Scientist: The target is an exonuclease domain-containing protein from Propionibacteriaceae: MRFFRRRSNAALATSVPEGGLRRFLEAPVAPPGTRLEDARLLAVDLETTGLDARTDHILSVGTLAVDGTRIPFGTAESYLVDQGVDVGQSAVIHQLTDDEVRAEGVGIEEALDRVFGALAGRVLLAHHVAVEDGFLRAAVRRLYGVDIAIPSIDTMALGLRALGDAEDLPRDAARLWRLRARAGLPSYRGHDALTDALACAELYLALAQELRLTTLGAAARA

The starting minibinder is: MSEKMKKVKEILEKIFKGNPDHLEIAKLFQKLVKEYNLTPEEVEELSDILHDIFQEWIKEEQKQ

Modelled complex:
Amino acid sequence: MRFFRRRSNAALATSVPEGGLRRFLEAPVAPPGTRLEDARLLAVDLETTGLDARTDHILSVGTLAVDGTRIPFGTAESYLVDQGVDVGQSAVIHQLTDDEVRAEGVGIEEALDRVFGALAGRVLLAHHVAVEDGFLRAAVRRLYGVDIAIPSIDTMALGLRALGDAEDLPRDAARLWRLRARAGLPSYRGHDALTDALACAELYLALAQELRLTTLGAAARA
Amino acid sequence: MSEKMKKVKEILEKIFKGNPDHLEIAKLFQKLVKEYNLTPEEVEELSDILHDIFQEWIKEEQKQ
């Protein structure tokens, strides 16, 4: 049996450099029947210049592991992403590229190495996962010319399941902080990528309990 | 900070020292609000305390 026959990502692994992205592509995908108490997730939040993954760019990354029902804080990472010369048209980015700001940002190749290295063997966890999935996949396509798959759980989709089909819901009822308030979770101040990744991880644990979810497959179904 | 909020803070700090089970965060938060009869302002203060504990923990893990 060939490794890439089991997973389309495995066939793509030789098209990217050695490092975190390759480890992610080579990692086995946990079966849908995996119990949530044994699941390995990575909560990810991206800050971006806009909503269009084809033309907008990642500005910062926040990541935090979720192992079963625990959030190991030693896995927390937060970093800025340097836009590079190709995207130096933004006046905001130009004003933020002094020596101190620039010393804190990493290049997009390093950012992908770090986020996919952390994601190797884990399921992506995000609120409105289409954003993280779209930007990460767009960046991989731009740099390496391949389309990867990212297994994921979306807390916005889980939140919509918990809300049901009520017709009187506010338009923002499925936003991260609205769902957190509904679940009785703390209201954190100072929203950065890592704080939002933590907030997403905590919401996932609350919604999985409310919906009585037991397996990865159940949590991944919208 | 009131004596009750100091006690609530000490409870939170002890729980976070040992890599706690985060499934119970919402339950613990709501239990503390009820047990100590926190006002809305004290609930916001509790949320800030939790966030500060998290931020301090991250800084310690990143400063190897």

All structures and binding effects here are computational predictions, with no experimental measurements behind them.

The first step is N19D/H22G/F54T. The binder's loop residue N19 makes a backbone hydrogen bond to target R70. H22, in helix 2, touches target I71 and F73, while F54, in helix 3, touches target F73, L194 and L198. Which way does binding move?

Colleague: Predicted binding stays about level, so the start remains the parent sequence. D19 forms a salt bridge with target R70, G22 makes a backbone hydrogen bond with target T69, and T54 keeps only F73. The new polar contacts may offset the lost packing.

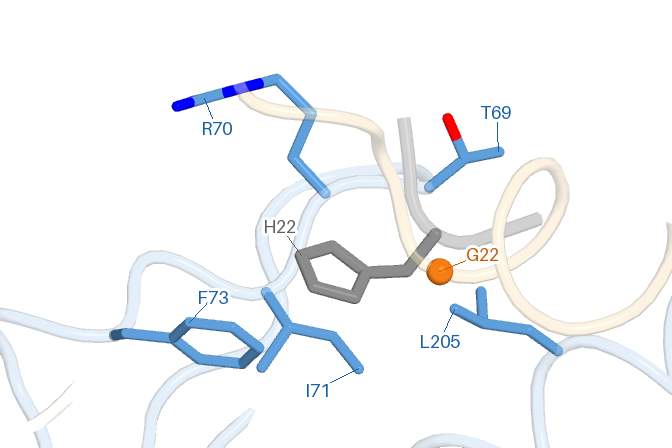
H22G beside target T69, R70, I71 and F73, with the old side chain in gray, the new residue in orange and the target in blue. Each close-up shows one of several predicted models, with close polar atoms joined by dashes; the text goes by what most predictions agree on, which may be fewer bonds.

Scientist: Binder F29, in helix 2, and L50, in helix 3, both rest against target P186. How's binding affected by F29Q/L50T?

Colleague: Very negatively, in the prediction, and the edits are dropped. No reliable bound arrangement emerges. Making both side chains polar probably removes the hydrophobic cover over the proline ring.

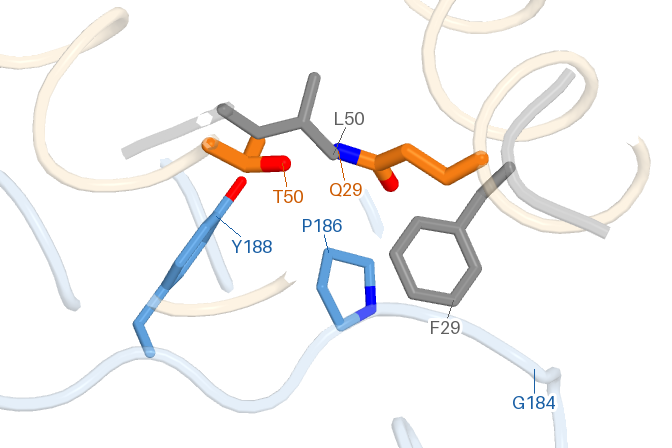
F29Q/L50T with target G184, P186 and Y188.

Scientist: Take F29S alone, changing just one of those P186 partners. Better binder, worse binder, or equivalent?

Colleague: Roughly equivalent, as modelled, so the parent sequence stands. S29 only grazes target P186, while binder H22 gains a hydrogen bond to target E202. The aromatic ring seems dispensable here, which casts suspicion on L50T in the previous step without isolating it.

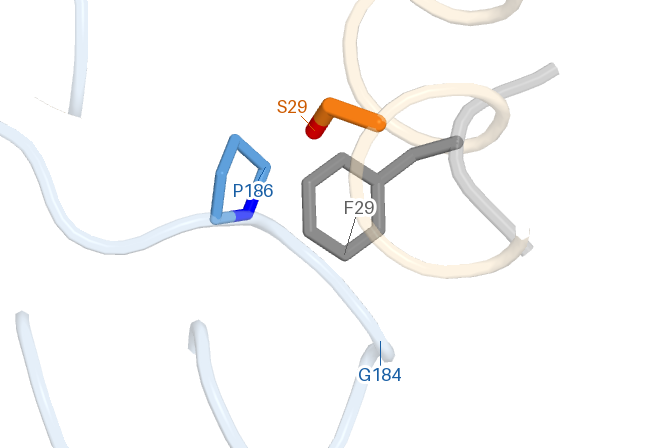
F29S with target G184 and P186.

Scientist: In the binder's loop, P20 brushes target R70 and D21 hydrogen-bonds to target T69. Does P20V/D21P improve recognition?

Colleague: Yes, predicted recognition improves greatly, and this becomes the parent sequence. Neither new residue holds a steady target contact, but binder I25 reaches target P186, and binder Q30 and E61 hydrogen-bond to the target backbone at G184 and G74, respectively. Moving the rigid proline may set the loop in a more suitable shape, though neither edit can be credited alone.

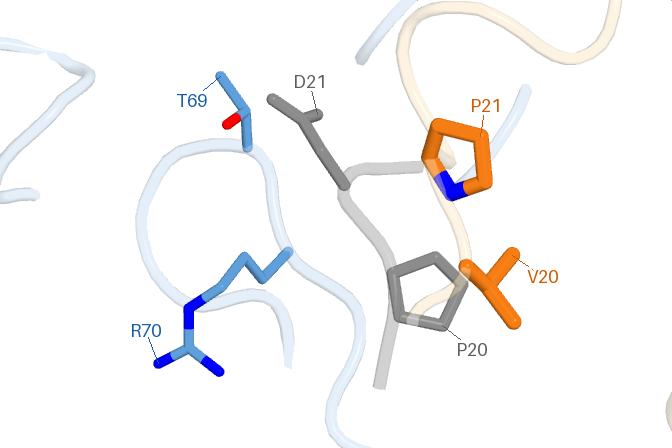
P20V/D21P with target T69 and R70.

Scientist: Binder L23, in helix 2, lies against target L205 and Q209, and I58, in helix 3, against target F73. If we make L23M/I58L, do we lose affinity?

Colleague: Yes, predicted affinity falls sharply, so we keep the parent sequence. The variant has no dependable placement on the target. Both edits preserve hydrophobic character, so side-chain shape may matter at one or both sites.

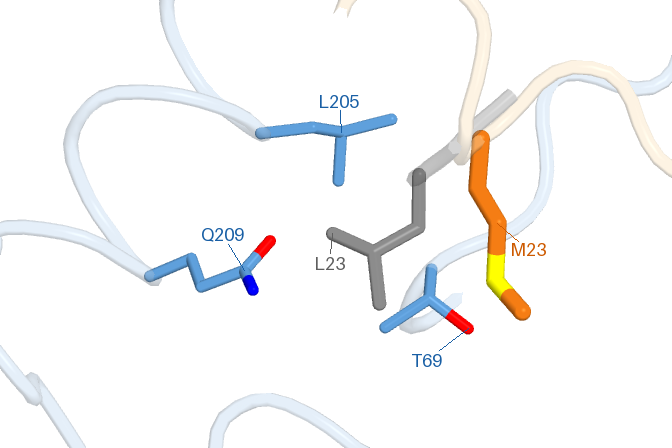
L23M with target T69, L205 and Q209.

Scientist: Binder H22 sits against target I71 and F73. Would the H22M variant outcompete the parent sequence?

Colleague: No, it is expected to lose by a wide margin and is set aside. M22 contacts target E202 and L205 instead. Binder I25 loses target P186 and E202, and binder A26 loses target L185. The flexible methionine may settle in a different spot and disturb helix 2.

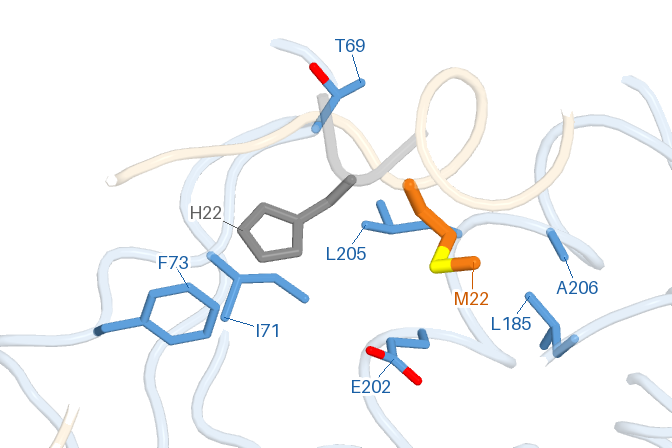
H22M with target I71, F73, E202 and L205.

Scientist: Binder H51, in helix 3, touches target Y188 and T195, and hydrogen-bonds to T195 and the R189 backbone. In which direction does H51V move binding, if any?

Colleague: Downward: computed binding deteriorates greatly, so H51 stays. Valine retains only the Y188 contact. Its short, nonpolar side chain cannot supply histidine's hydrogen bonds, which likely explains the cost.

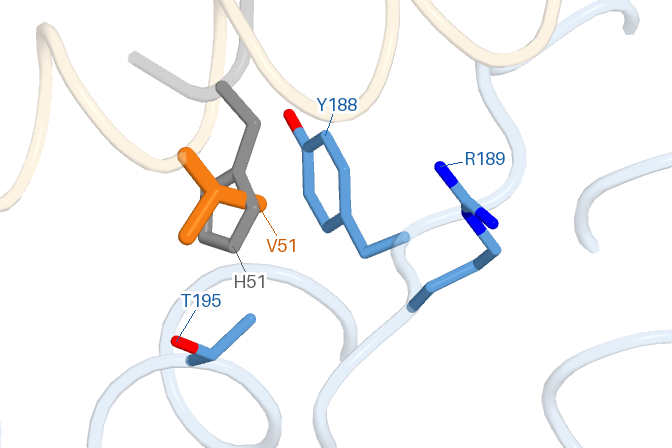
H51V with target Y188, R189 and T195.

Scientist: Binder L23 touches target L205 and Q209. I25, also in helix 2, meets target L185, P186 and E202, and binder F54 meets target F73, Y188 and L198. How's binding affected by L23W/I25H/F54A?

Colleague: The predicted effect is strongly negative, and none is kept. There is no trustworthy complex to inspect. Tryptophan may crowd its site, histidine adds polarity and alanine removes packing surface, but their effects can't be separated.

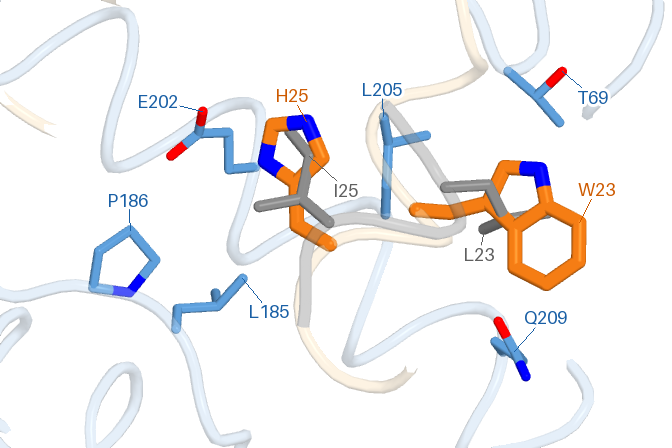
L23W/I25H with target L185, P186, E202, L205 and Q209.

Scientist: Binder S47, in helix 3, nestles against target P186 and S187 and hydrogen-bonds to the S187 backbone. Is S47N better, worse, or equivalent?

Colleague: A much worse binder, by prediction, so serine stays. N47 keeps that hydrogen bond but loses P186, and the bonds from binder Q30 and E61 to the target backbone disappear. The larger side chain may push the binder out of position at a tight spot.

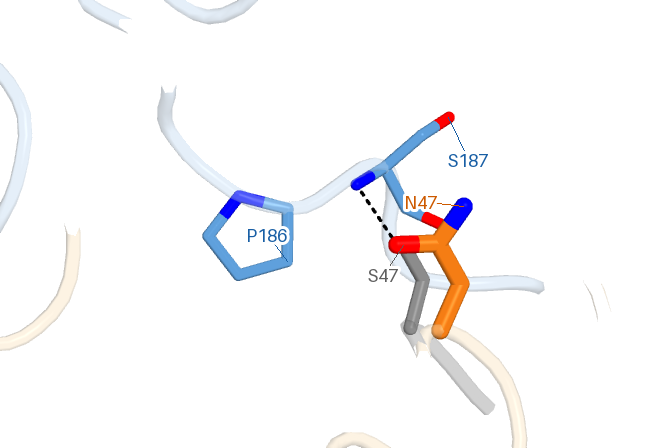
S47N with target P186 and S187.

Scientist: Binder A26, in helix 2, touches target G184 and L185. Does A26L confer improved recognition?

Colleague: Yes, modelled recognition improves greatly, making this the parent sequence. L26 spans target L185, E202 and L205, probably filling space that alanine leaves open. Binder P21 now touches target T69 and R70, and binder H22 gains a backbone hydrogen bond with T69, although binder I25 gives up some packing.

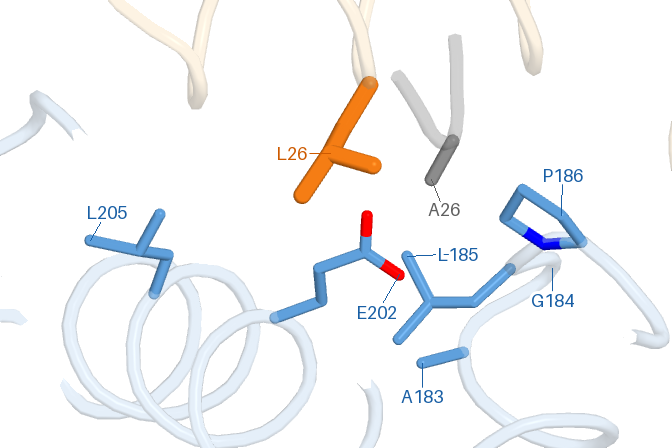
A26L with target G184, L185, E202 and L205.

Scientist: Binder Q30, in helix 2, now hydrogen-bonds to the backbone of target A183. Do we lose affinity with Q30Y?

Colleague: No, predicted affinity is about the same, and the parent sequence is unchanged. Y30 lies against target G184, apparently trading a hydrogen bond for packing of similar value.

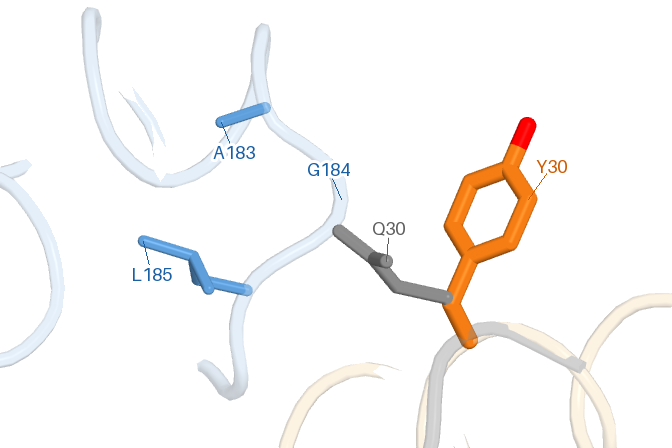
Q30Y with target A183, G184 and L185.

Scientist: Binder N19 now only skims target R70. In helix 3, F54 touches target F73 and Y188, and binder W57 also touches F73. Would N19D/F54I/W57L outcompete the parent sequence?

Colleague: Yes, on the predictions it plausibly would, and it becomes the parent sequence. D19 makes a salt bridge and a backbone hydrogen bond to target R70. I54 contacts target F73 and L198, L57 keeps F73, and binder E61 gains a hydrogen bond to that residue's backbone. Charge pairing and a closer aliphatic fit may both contribute.

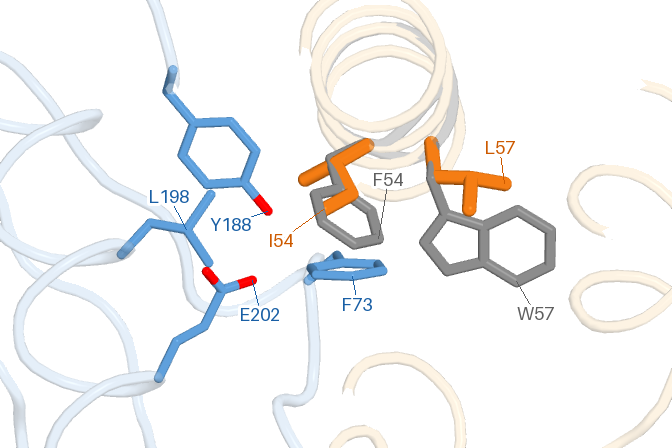
F54I/W57L with target F73, Y188 and L198.

Scientist: Binder K4, in helix 1, has no lasting target contact. Binder H22 now touches target R70, I71, F73, E202 and L205, with hydrogen bonds to E202 and the T69 backbone. Which way does binding go with K4R/H22G?

Colleague: Predicted binding deteriorates sharply, and both edits are dropped. R4 also makes no steady contact, and G22 keeps only the backbone bond to T69, so losing histidine is the likelier cause. H22G is tolerated in the first step, perhaps because histidine is less engaged there or the accompanying edits compensate.

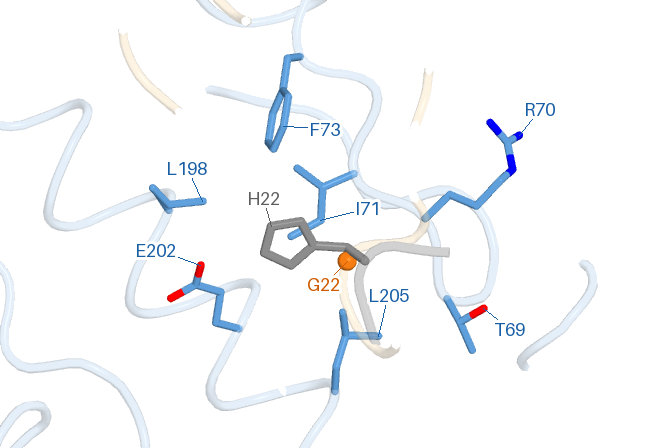
H22G with target T69, R70, I71, F73, E202 and L205.

Scientist: Binder I54 rests on target F73 and L198. How's binding affected by I54R?

Colleague: Negatively, as computed, so isoleucine stays. R54 reaches the same residues, but binder H51 loses its packing against target T195, and binder L23 loses target Q209. A long, charged side chain probably fits this hydrophobic patch less well.

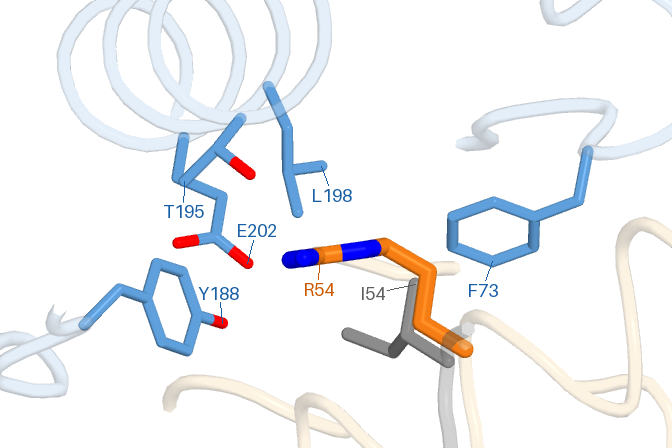
I54R with target F73, T195 and L198.

Scientist: Binder L26 touches target L185, E202 and L205, and binder F29 touches target P186. E61, in helix 3, touches target F73 and hydrogen-bonds to the backbone there and at G74. Is L26Y/F29Y/E61A better, worse, or equivalent?

Colleague: It is predicted to be a much worse binder and isn't kept. Y26 hydrogen-bonds to E202 but loses L205, Y29 retains P186, and A61 touches F73 without the hydrogen bonds. Binder H22 also loses its bond to E202. Tyrosine may compete with it for that partner while alanine loosens helix 3, but no single cause is established.

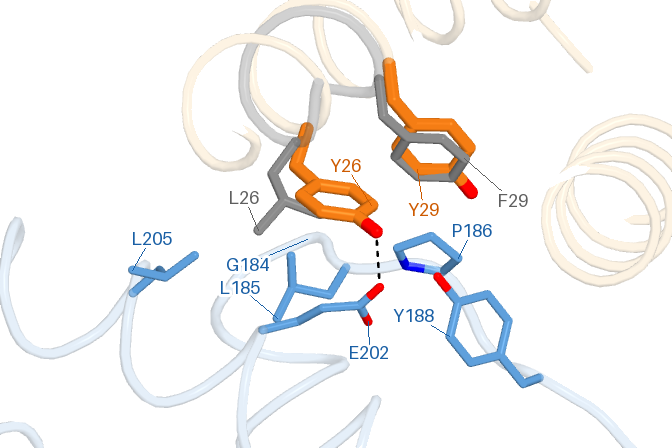
L26Y/F29Y with target L185, P186, E202 and L205.

Scientist: Which variant ranks best overall?

Colleague: The one carrying N19D/P20V/D21P/A26L/F54I/W57L. It ranks far above the start and has a confidently predicted interface: MSEKMKKVKEILEKIFKGDVPHLEILKLFQKLVKEYNLTPEEVEELSDILHDIIQELIKEEQKQ

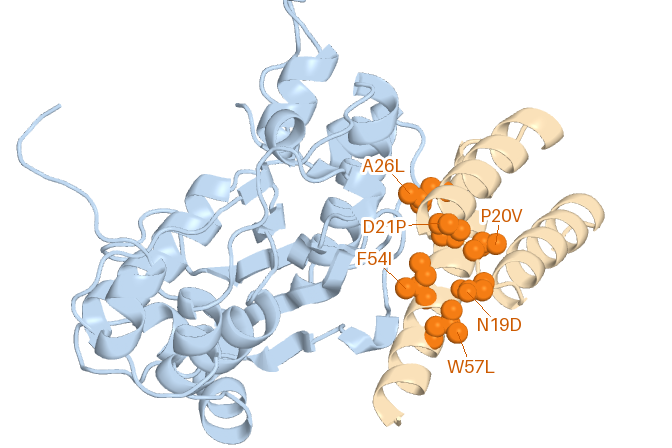
The final complex, with the target in pale blue, the binder in pale orange and side chains that differ from the start as orange spheres.

Scientist: What does this target want from a binder?

Colleague: In the binder's loop, the predictions favor V20 with P21 near target T69 and R70, and the best variant adds an acidic residue at 19 to pair with R70. In helix 2, they favor histidine at 22, combining packing with a hydrogen bond to target E202, and leucine at 26, spanning target L185 and L205.

In helix 3, they favor a small serine at 47 against target P186 and S187, and histidine at 51 against target Y188 and T195. Aliphatic side chains at 54 and 57 appear to suit the patch around target F73. Binder L23, L50, I58 and E61 look worth keeping, though that evidence comes from combined edits. Binder D48 pairs with target R189 but is never varied, while positions 29 and 30 each tolerate a substitution.

The predictions argue against enlarging 47, shortening 51 to valine, placing arginine at 54, replacing a well-engaged H22, or making both 29 and 50 polar.